Reshaping a minibinder for a DUF2218 domain-containing protein

The starting design is a helical minibinder of 70 residues, set against a DUF2218 domain-containing protein from Alphaproteobacteria.

Starting design: SEEELKEWIIEKMRKVLELAKKNDEEARRKFYKETLKELKKRFVKLFGEKVAKMSNKEFLKEGFIKKFLN

Target: MARSEARVAIESPARYLGQLCKHFAHRLPVTQEPGHGAIAFPMGLCLLEAEGGVLLLRAEAEDAAALEQVQEVVSRHLMRFSFRTPPEIAWVALGAA

In silico complex, binder last:
């Protein structure tokens, strides 16, 4: 299992969490609670948490190549939604394998 | 049918969310592997040789993500 996280400093992180979950819910099952979300992909999973000026993204997938695709699709959509003040998104590998 | 594929995708992804609640990492890893294999097989049946010629990496990026998750 390959895993990574991105701690995205962004204004109104709960709003962007909601936008991401709402967007993907059109095509994929999503769970969404206040300050928390989960988006299921066929190749992996992305968990979302909004806390104090940070949008926390945690991705996992079968292997590094699939993980890269989860990271890319989530990052691309977040950048699209935040076009006015784009954040920095830096994914850091977890539990080095 | 494309509608059957969509329904199958939704059902499988719901199972991912259920497995995530159990905190069973190995079960999720096995499920991702099996699901991706079957997903590509179903796409080949619907879209033919174009998909069959793709590597798994190309399939995820160009076949599934681009067509299903814009």
């Amino acid at each position: 299992m390959a895993r990574s996280e991105a701690r995205v400093a962004i204004e109104s992180p709960a709003r962007y969490l909601g936008q991401l979950c709402k967007h993907f819910a059109h095509r994929l099952p999503v769970t969404q609670e206040p300050g928390h979300g989960a988006i299921a992909f066929p190749m992996g999973l992305c968990l979302l948490e909004a806390e104090g000026g940070v949008l926390l993204l945690r991705a996992e997938a079968e292997d590094a190549a699939a993980l890269e695709q989860v990271q890319e699709v989530v990052s691309r959509h977040l950048m699209r939604f935040s076009f006015r003040t784009p954040p920095e998104i830096a994914w850091v590998a977890l539990g080095a394998a | 049918s494309e509608e059957e594929l969509k329904e199958w995708i939704i059902e499988k992804m719901r199972k991912v969310l259920e497995l995530a609640k159990k905190n069973d990492e190995e079960a999720r890893r096995k499920f991702y592997k099996e699901t991706l294999k079957e997903l590509k097989k179903r796409f080949v049946k619907l879209f033919g040789e174009k998909v069959a010629k793709m590597s798994n990496k190309e399939f995820l990026k160009e076949g599934f993500i681009k067509k299903f998750l814009n």

On the binder's first helix, Met13, Val16 and Leu17 cover a nonpolar patch around target Pro29, Ala40 and Pro42. On its second, Glu25 and Arg28 form salt bridges with target Arg3 and Glu60, while Tyr32 lies across target Met43 and Gly44. Its fourth helix and tail reach target Gln69, Val73 and Arg27. All structures and binding outcomes here are computed predictions, not measurements. Each mutant is made from the best design so far, called the reference, and compared with it.

What verdict would you give leucine in place of each of binder Met13, Val16 and Glu25? Very unfavourable; predicted binding drops sharply, and no reliable pose emerges. Leucine cannot keep Glu25's salt bridge to target Arg3, and the other changes reshape the surface meeting target Ala40. Any of them could be responsible.

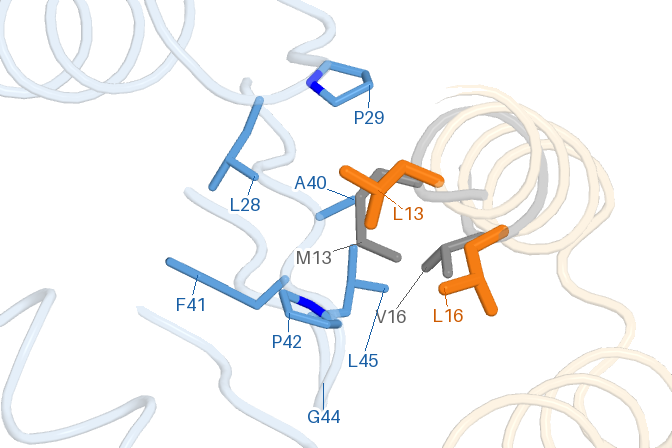
Leucine in place of binder Met13 and Val16, overlaid on the reference pose near target Pro29, Ala40 and Leu45, with old side chains gray, new ones orange and target residues blue. Dashes in these pictures mark polar contacts in a single prediction; only those that persist from model to model count as bonds in the text.

What do tyrosine in place of binder Val16, isoleucine in place of Arg28 and tyrosine in place of Thr35 do to the strength of the complex? They are predicted to weaken it greatly, leaving the binder's placement uncertain. Isoleucine lacks the charge that pairs Arg28 with target Glu60, and the new rings may crowd target Ala40 and Pro42.

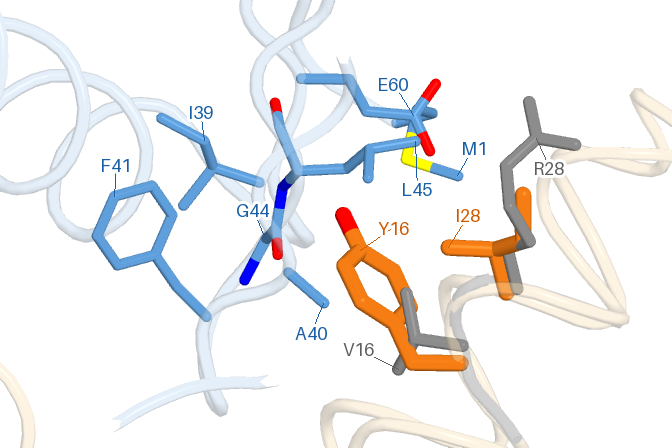
Tyrosine in place of binder Val16 and isoleucine in place of Arg28, overlaid on the reference pose near target Ala40, Leu45 and Glu60.

Do asparagine in place of binder Tyr32, valine in place of Phe64 and glutamate in place of Phe68 sacrifice binding strength? Yes, a great deal in the prediction, which finds no convincing arrangement. The original rings rest against target Met43, Pro42 and Arg27, respectively, so removing them together probably strips away too much contact surface.

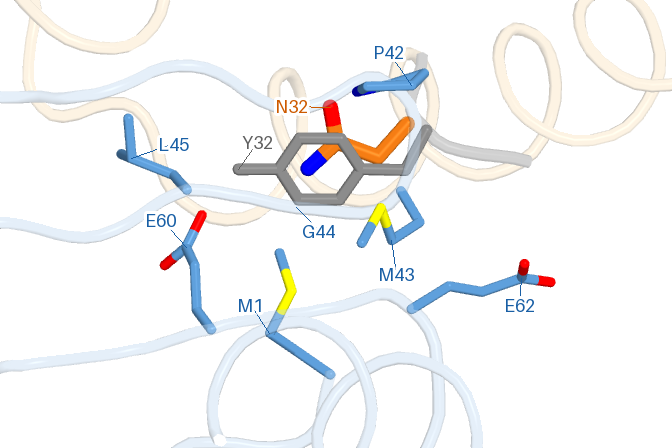
Asparagine in place of binder Tyr32, overlaid on the reference pose near target Met43, Gly44 and Glu60.

Does arginine in place of binder Lys57 weaken or strengthen the association? Neither, by prediction, so the starting design remains the reference. On the fourth helix, lysine has no lasting target contact, whereas arginine forms a salt bridge with target Glu68. Losses elsewhere may offset it: binder Tyr32 parts from target Glu62, and binder Asn70 loses its backbone hydrogen bond to target His77.

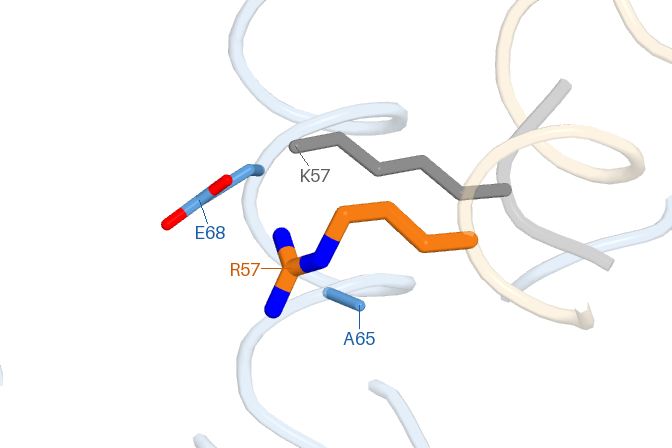
Arginine in place of binder Lys57, with target Ala65 and Glu68.

Is the mutant with glutamine in place of binder Arg14 and valine in place of Ile65 a weaker or stronger partner? Stronger, the prediction suggests, and it becomes the reference. Glutamine keeps the contact with target Pro29, while valine stays against target Val73 but releases Met43 and Gln69. Binder Ile10 now meets target Arg27, and binder Leu36 meets target Pro42 and Met43. Smaller side chains may let the helices settle differently, though neither change is tested alone.

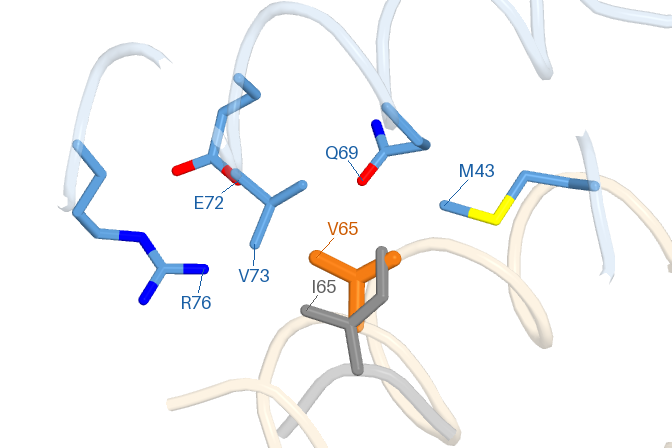
Valine in place of binder Ile65, with target Met43, Gln69 and Val73.

Would the binder bind better or worse with methionine in place of its Leu17, leucine in place of Tyr32 and glutamate in place of Leu69? Much worse, as modelled, with no dependable pose. Leucine cannot make Tyr32's hydrogen bond to target Glu60. Glutamate also brings a charge where Leu69 nestles among target Leu28, Phe41 and Val73, which is plausibly costly.

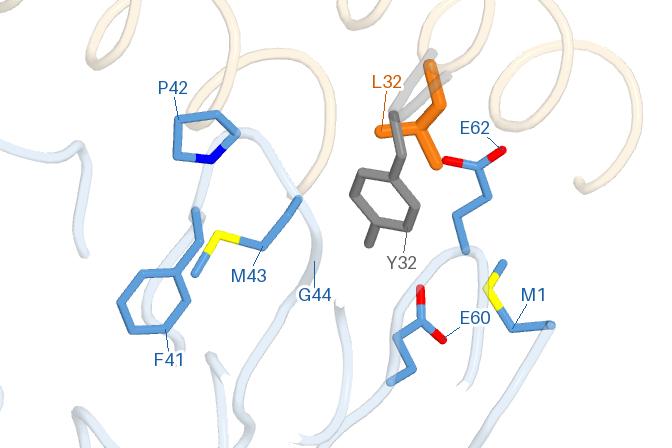
Leucine in place of binder Tyr32, overlaid on the reference pose near target Met1, Met43 and Glu60.

What verdict would you give asparagine in place of binder Val16? Unfavourable; predicted binding goes down. Valine touches target Ala40 and Leu45. Asparagine keeps Ala40 and hydrogen-bonds to the backbone of target Phe41 and Gly44, but loses Leu45, while binder Leu17 leaves target Val30. The new bonds may not repay the cost of pulling a polar amide out of water.

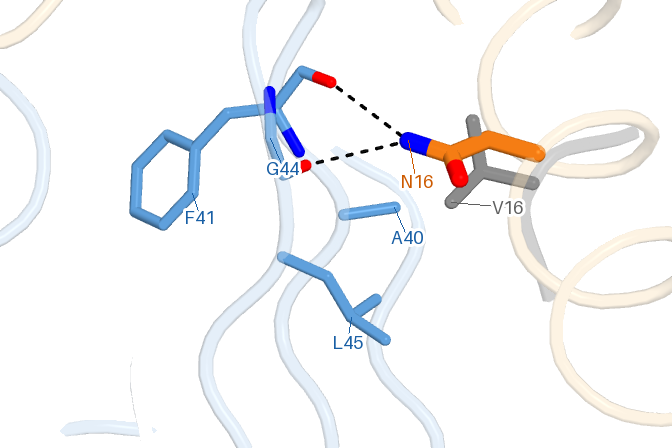
Asparagine in place of binder Val16, with target Ala40, Phe41, Gly44 and Leu45.

What do alanine in place of binder Met13, arginine in place of Lys57 and serine in place of Asn70 do to the complex? They strengthen it greatly in the prediction, and all are carried forward. Alanine keeps methionine's contacts with target Pro29, Phe41 and Pro42 and adds Ala40. Binder Ile9 and Lys12 also reach target Pro42, suggesting a closer seat for the first helix. Arginine pairs with target Glu68, and the backbone bond from binder position 70 moves from target His77 to Arg76. The arginine alone made little difference earlier, but each change's share here is unknown.

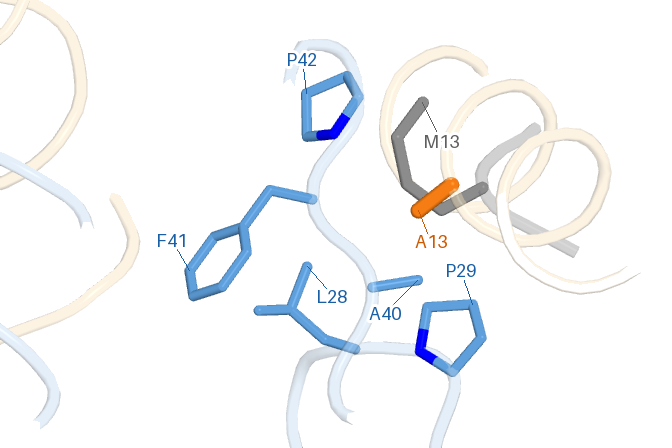
Alanine in place of binder Met13, with target Pro29, Ala40, Phe41 and Pro42.

Do tryptophan in place of binder Tyr32 and leucine in place of Phe68 sacrifice binding strength? Yes, predicted strength falls steeply. Tryptophan covers tyrosine's patch plus target Leu45, but loses the hydrogen bond to target Glu60. Leucine gains a backbone hydrogen bond to target Arg27, which phenylalanine only grazes. Binder Lys12 and Leu36 lose target Pro42 and Met43, hinting at a disturbed overall fit.

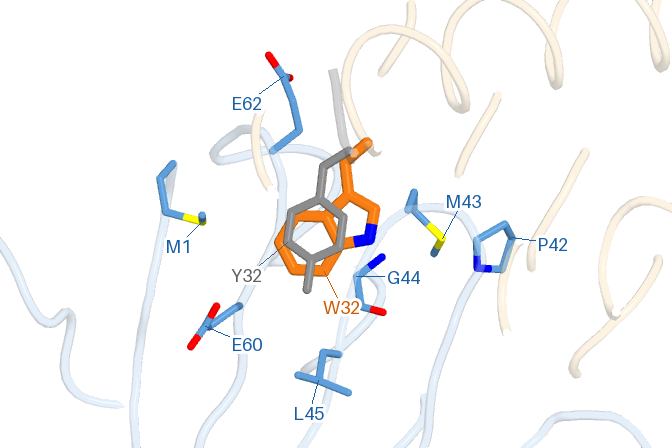
Tryptophan in place of binder Tyr32, with target Met43, Leu45 and Glu60.

Does tryptophan in place of binder Ala13 weaken or strengthen the association? It greatly weakens the modelled association. Tryptophan retains alanine's partners and even hydrogen-bonds to the backbone of target Phe41 and Pro42. However, binder Ile9 and Lys12 lose target Pro42, and binder Val16 loses target Leu45, as binder Lys6 and Ile10 meet target Arg27. The large ring probably levers the helix out of its seat.

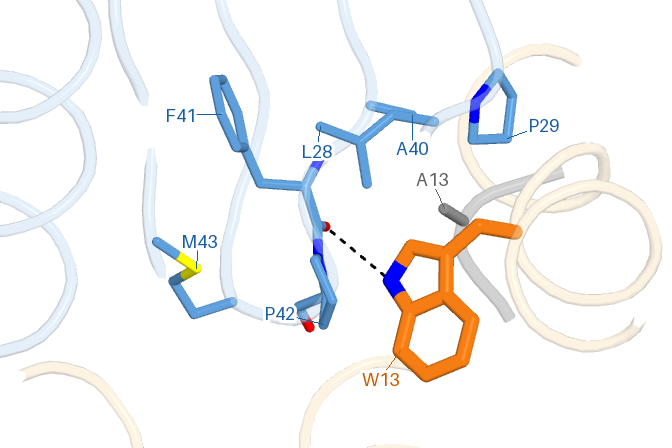
Tryptophan in place of binder Ala13, with target Pro29, Phe41 and Pro42.

Is the mutant with phenylalanine in place of binder Ile9, histidine in place of Lys61 and lysine in place of Ser70 a weaker or stronger partner? Far weaker, by prediction. Phenylalanine still meets target Pro42, but histidine only brushes Lys61's partner, target Gln69. The new lysine loses the backbone bond to target Arg76 and brings positive charge near target Arg27, Arg76 and Arg80, where repulsion may contribute.

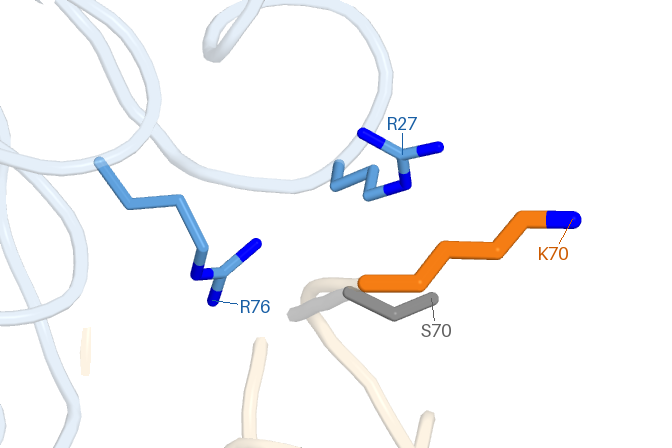
Lysine in place of binder Ser70, with target Arg27 and Arg76.

Would the binder bind better or worse with glutamate in place of its Tyr32? Better, as computed, and this mutant becomes the reference. Glutamate covers less surface, keeping target Met1 and Met43, and trades the hydrogen bond to target Glu60 for one to the backbone of Glu62. Binder Arg28 gains target Met1 and Leu45, while binder Val16 shifts from target Ala40 and Leu45 to Pro42. The backbone bond and this resettling may outweigh placing an acid beside the target's glutamates.

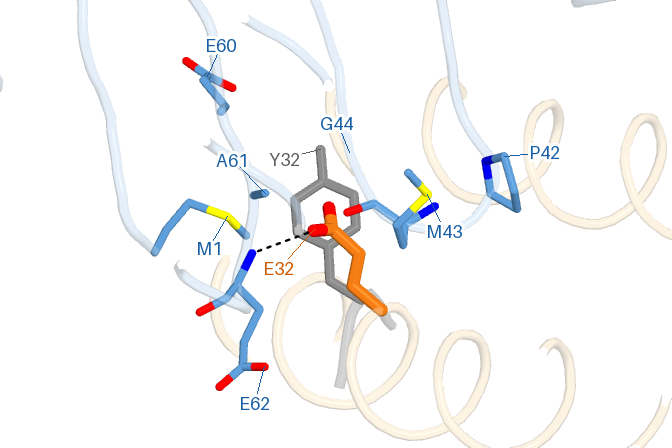
Glutamate in place of binder Tyr32, with target Met1, Met43, Glu60 and Glu62.

What verdict would you give leucine in place of binder Glu32, alanine in place of Arg57 and tyrosine in place of Phe64? Very unfavourable; expected binding falls a long way. Leucine adds target Gly44 but forfeits the bond to Glu62's backbone, alanine gives up the salt bridge to target Glu68, and tyrosine loses phenylalanine's hold on target Pro42 and Met43. This mutant alone cannot separate those costs.

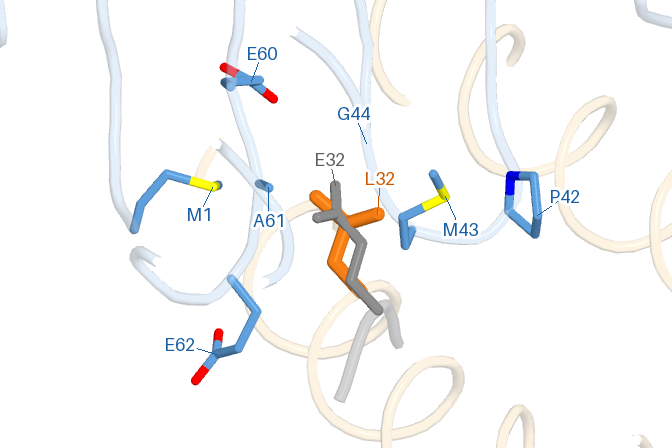
Leucine in place of binder Glu32, with target Met43, Gly44 and Glu62.

What do phenylalanine in place of binder Gln14 and leucine in place of Arg28 do to the complex? They are predicted to weaken it severely, and no trustworthy pose results. Arg28 lies against target Met1 and Leu45 and pairs with Glu60; leucine could offer only the nonpolar part of that role. A ring at binder position 14 might also fit poorly against target Pro29.

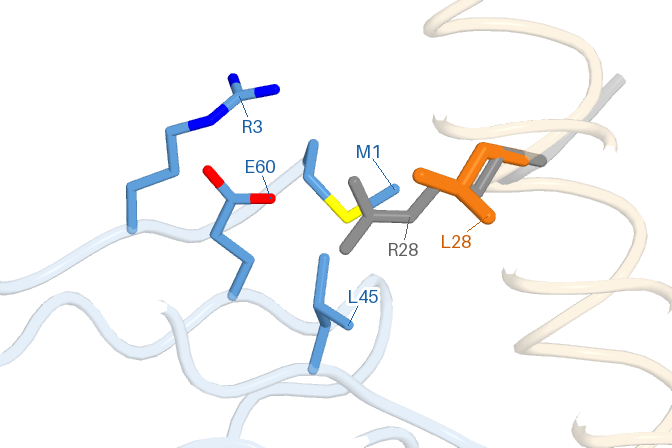
Leucine in place of binder Arg28, overlaid on the reference pose near target Met1, Arg3, Leu45 and Glu60.

Do glycine in place of binder Ala13 and alanine in place of Ser70 sacrifice binding strength? Yes, the computed loss is large. The new alanine preserves serine's backbone bonds to target Arg76, His77 and Arg80. Glycine, however, merely skims target Pro29 and Ala40 and loses Phe41 and Pro42. It also tends to destabilize helices, making it the likelier cause, although it is not tested alone.

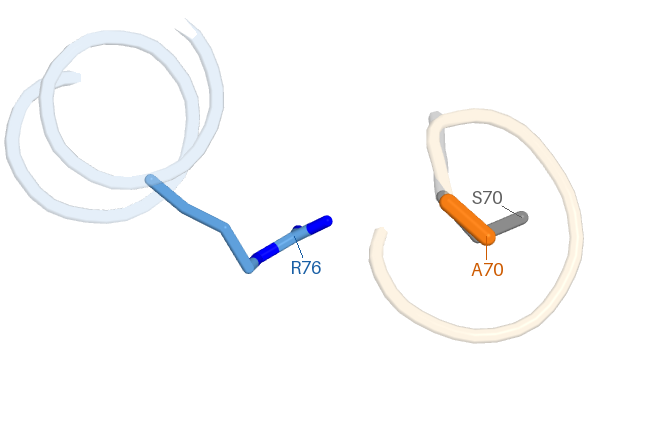
Alanine in place of binder Ser70, with target Arg76.

Do lysine in place of binder Gln14, alanine in place of Glu25 and phenylalanine in place of Glu32 weaken or strengthen the association? They weaken it in the prediction. Lysine keeps target Pro29, but alanine loses the salt bridge to target Arg3. Phenylalanine spreads onto target Gly44, Glu60 and Ala61 without bonding to Glu62's backbone. The wider coverage apparently fails to replace the polar links.

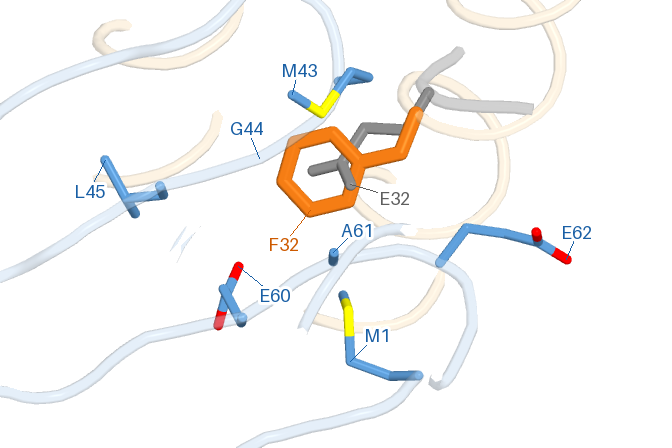
Phenylalanine in place of binder Glu32, with target Met43, Glu60 and Glu62.

Is the mutant with glycine in place of binder Leu60 a weaker or stronger partner? Much weaker, as modelled, with no well-defined placement. Leucine sits against target Met43, Ala65 and Ala66. Glycine removes that nonpolar support and may also loosen the fourth helix.

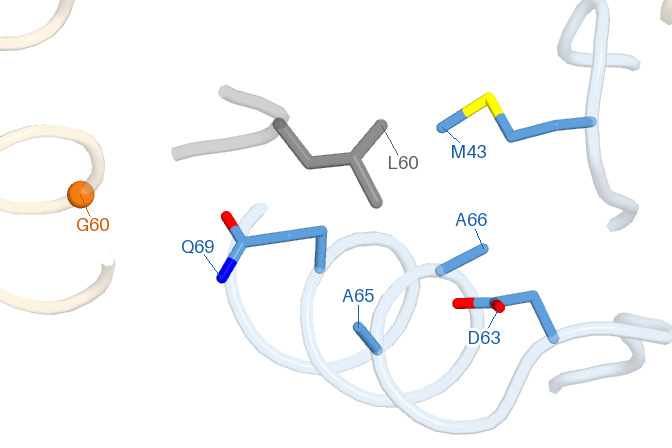
Glycine in place of binder Leu60, overlaid on the reference pose near target Met43, Ala65 and Ala66.

Would the binder bind better or worse with tyrosine in place of its Phe64? Far worse, the prediction says. Phenylalanine rests on target Pro42 and Met43, whereas tyrosine makes no persistent contact, and binder Lys12, Glu32 and Leu36 also lose contacts. The added hydroxyl probably lacks room or a polar partner here. This change could therefore explain much of the earlier predicted loss when it accompanied Leu32 and Ala57.

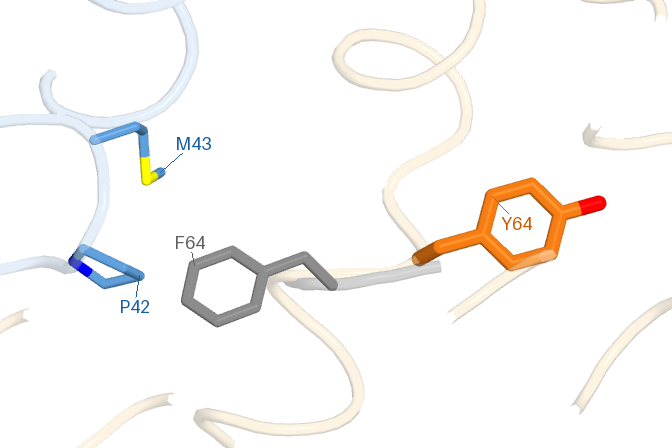
Tyrosine in place of binder Phe64, with target Pro42 and Met43.

The best design overall carries alanine in place of Met13, glutamine in place of Arg14, glutamate in place of Tyr32, arginine in place of Lys57, valine in place of Ile65 and serine in place of Asn70. It is predicted to bind far better than the start, with a confidently modelled interface.

Final design: SEEELKEWIIEKAQKVLELAKKNDEEARRKFEKETLKELKKRFVKLFGEKVAKMSNREFLKEGFVKKFLS

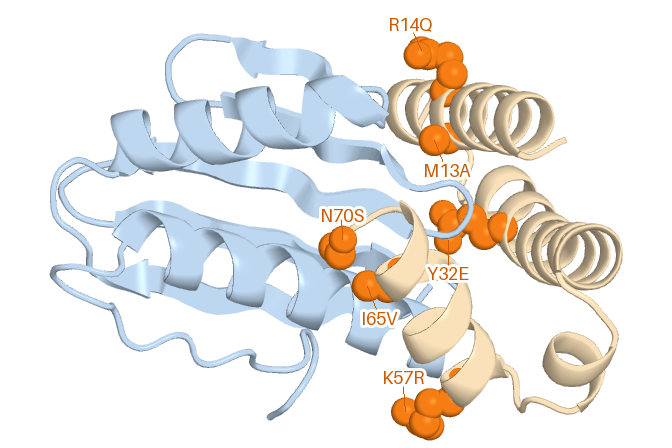
The whole final complex, with the target pale blue, the binder pale orange and the side chains that differ from the start as orange spheres.

Against this target, the predictions favor a close nonpolar fit around its Pro29 and its stretch from Ala40 to Met43. On the binder, that means a small alanine at position 13, a nonpolar valine at 16, leucine at 60 and phenylalanine at 64, with Val65 and Leu69 covering target Val73. At binder position 32, they favor glutamate, which bonds to the target's backbone, over the broader tyrosine.

The favored design also pairs binder Glu25, Arg28 and Arg57 with target Arg3, Glu60 and Glu68, and offers its terminal backbone to target Arg76, His77 and Arg80, though none of these links shows a benefit in isolation. The clearest things to avoid on the binder are a bulky ring at 13, a polar amide at 16, glycine at 60 and a ring hydroxyl at 64. Combined changes also caution against glycine at 13, negative charge at 69 and positive charge at 70.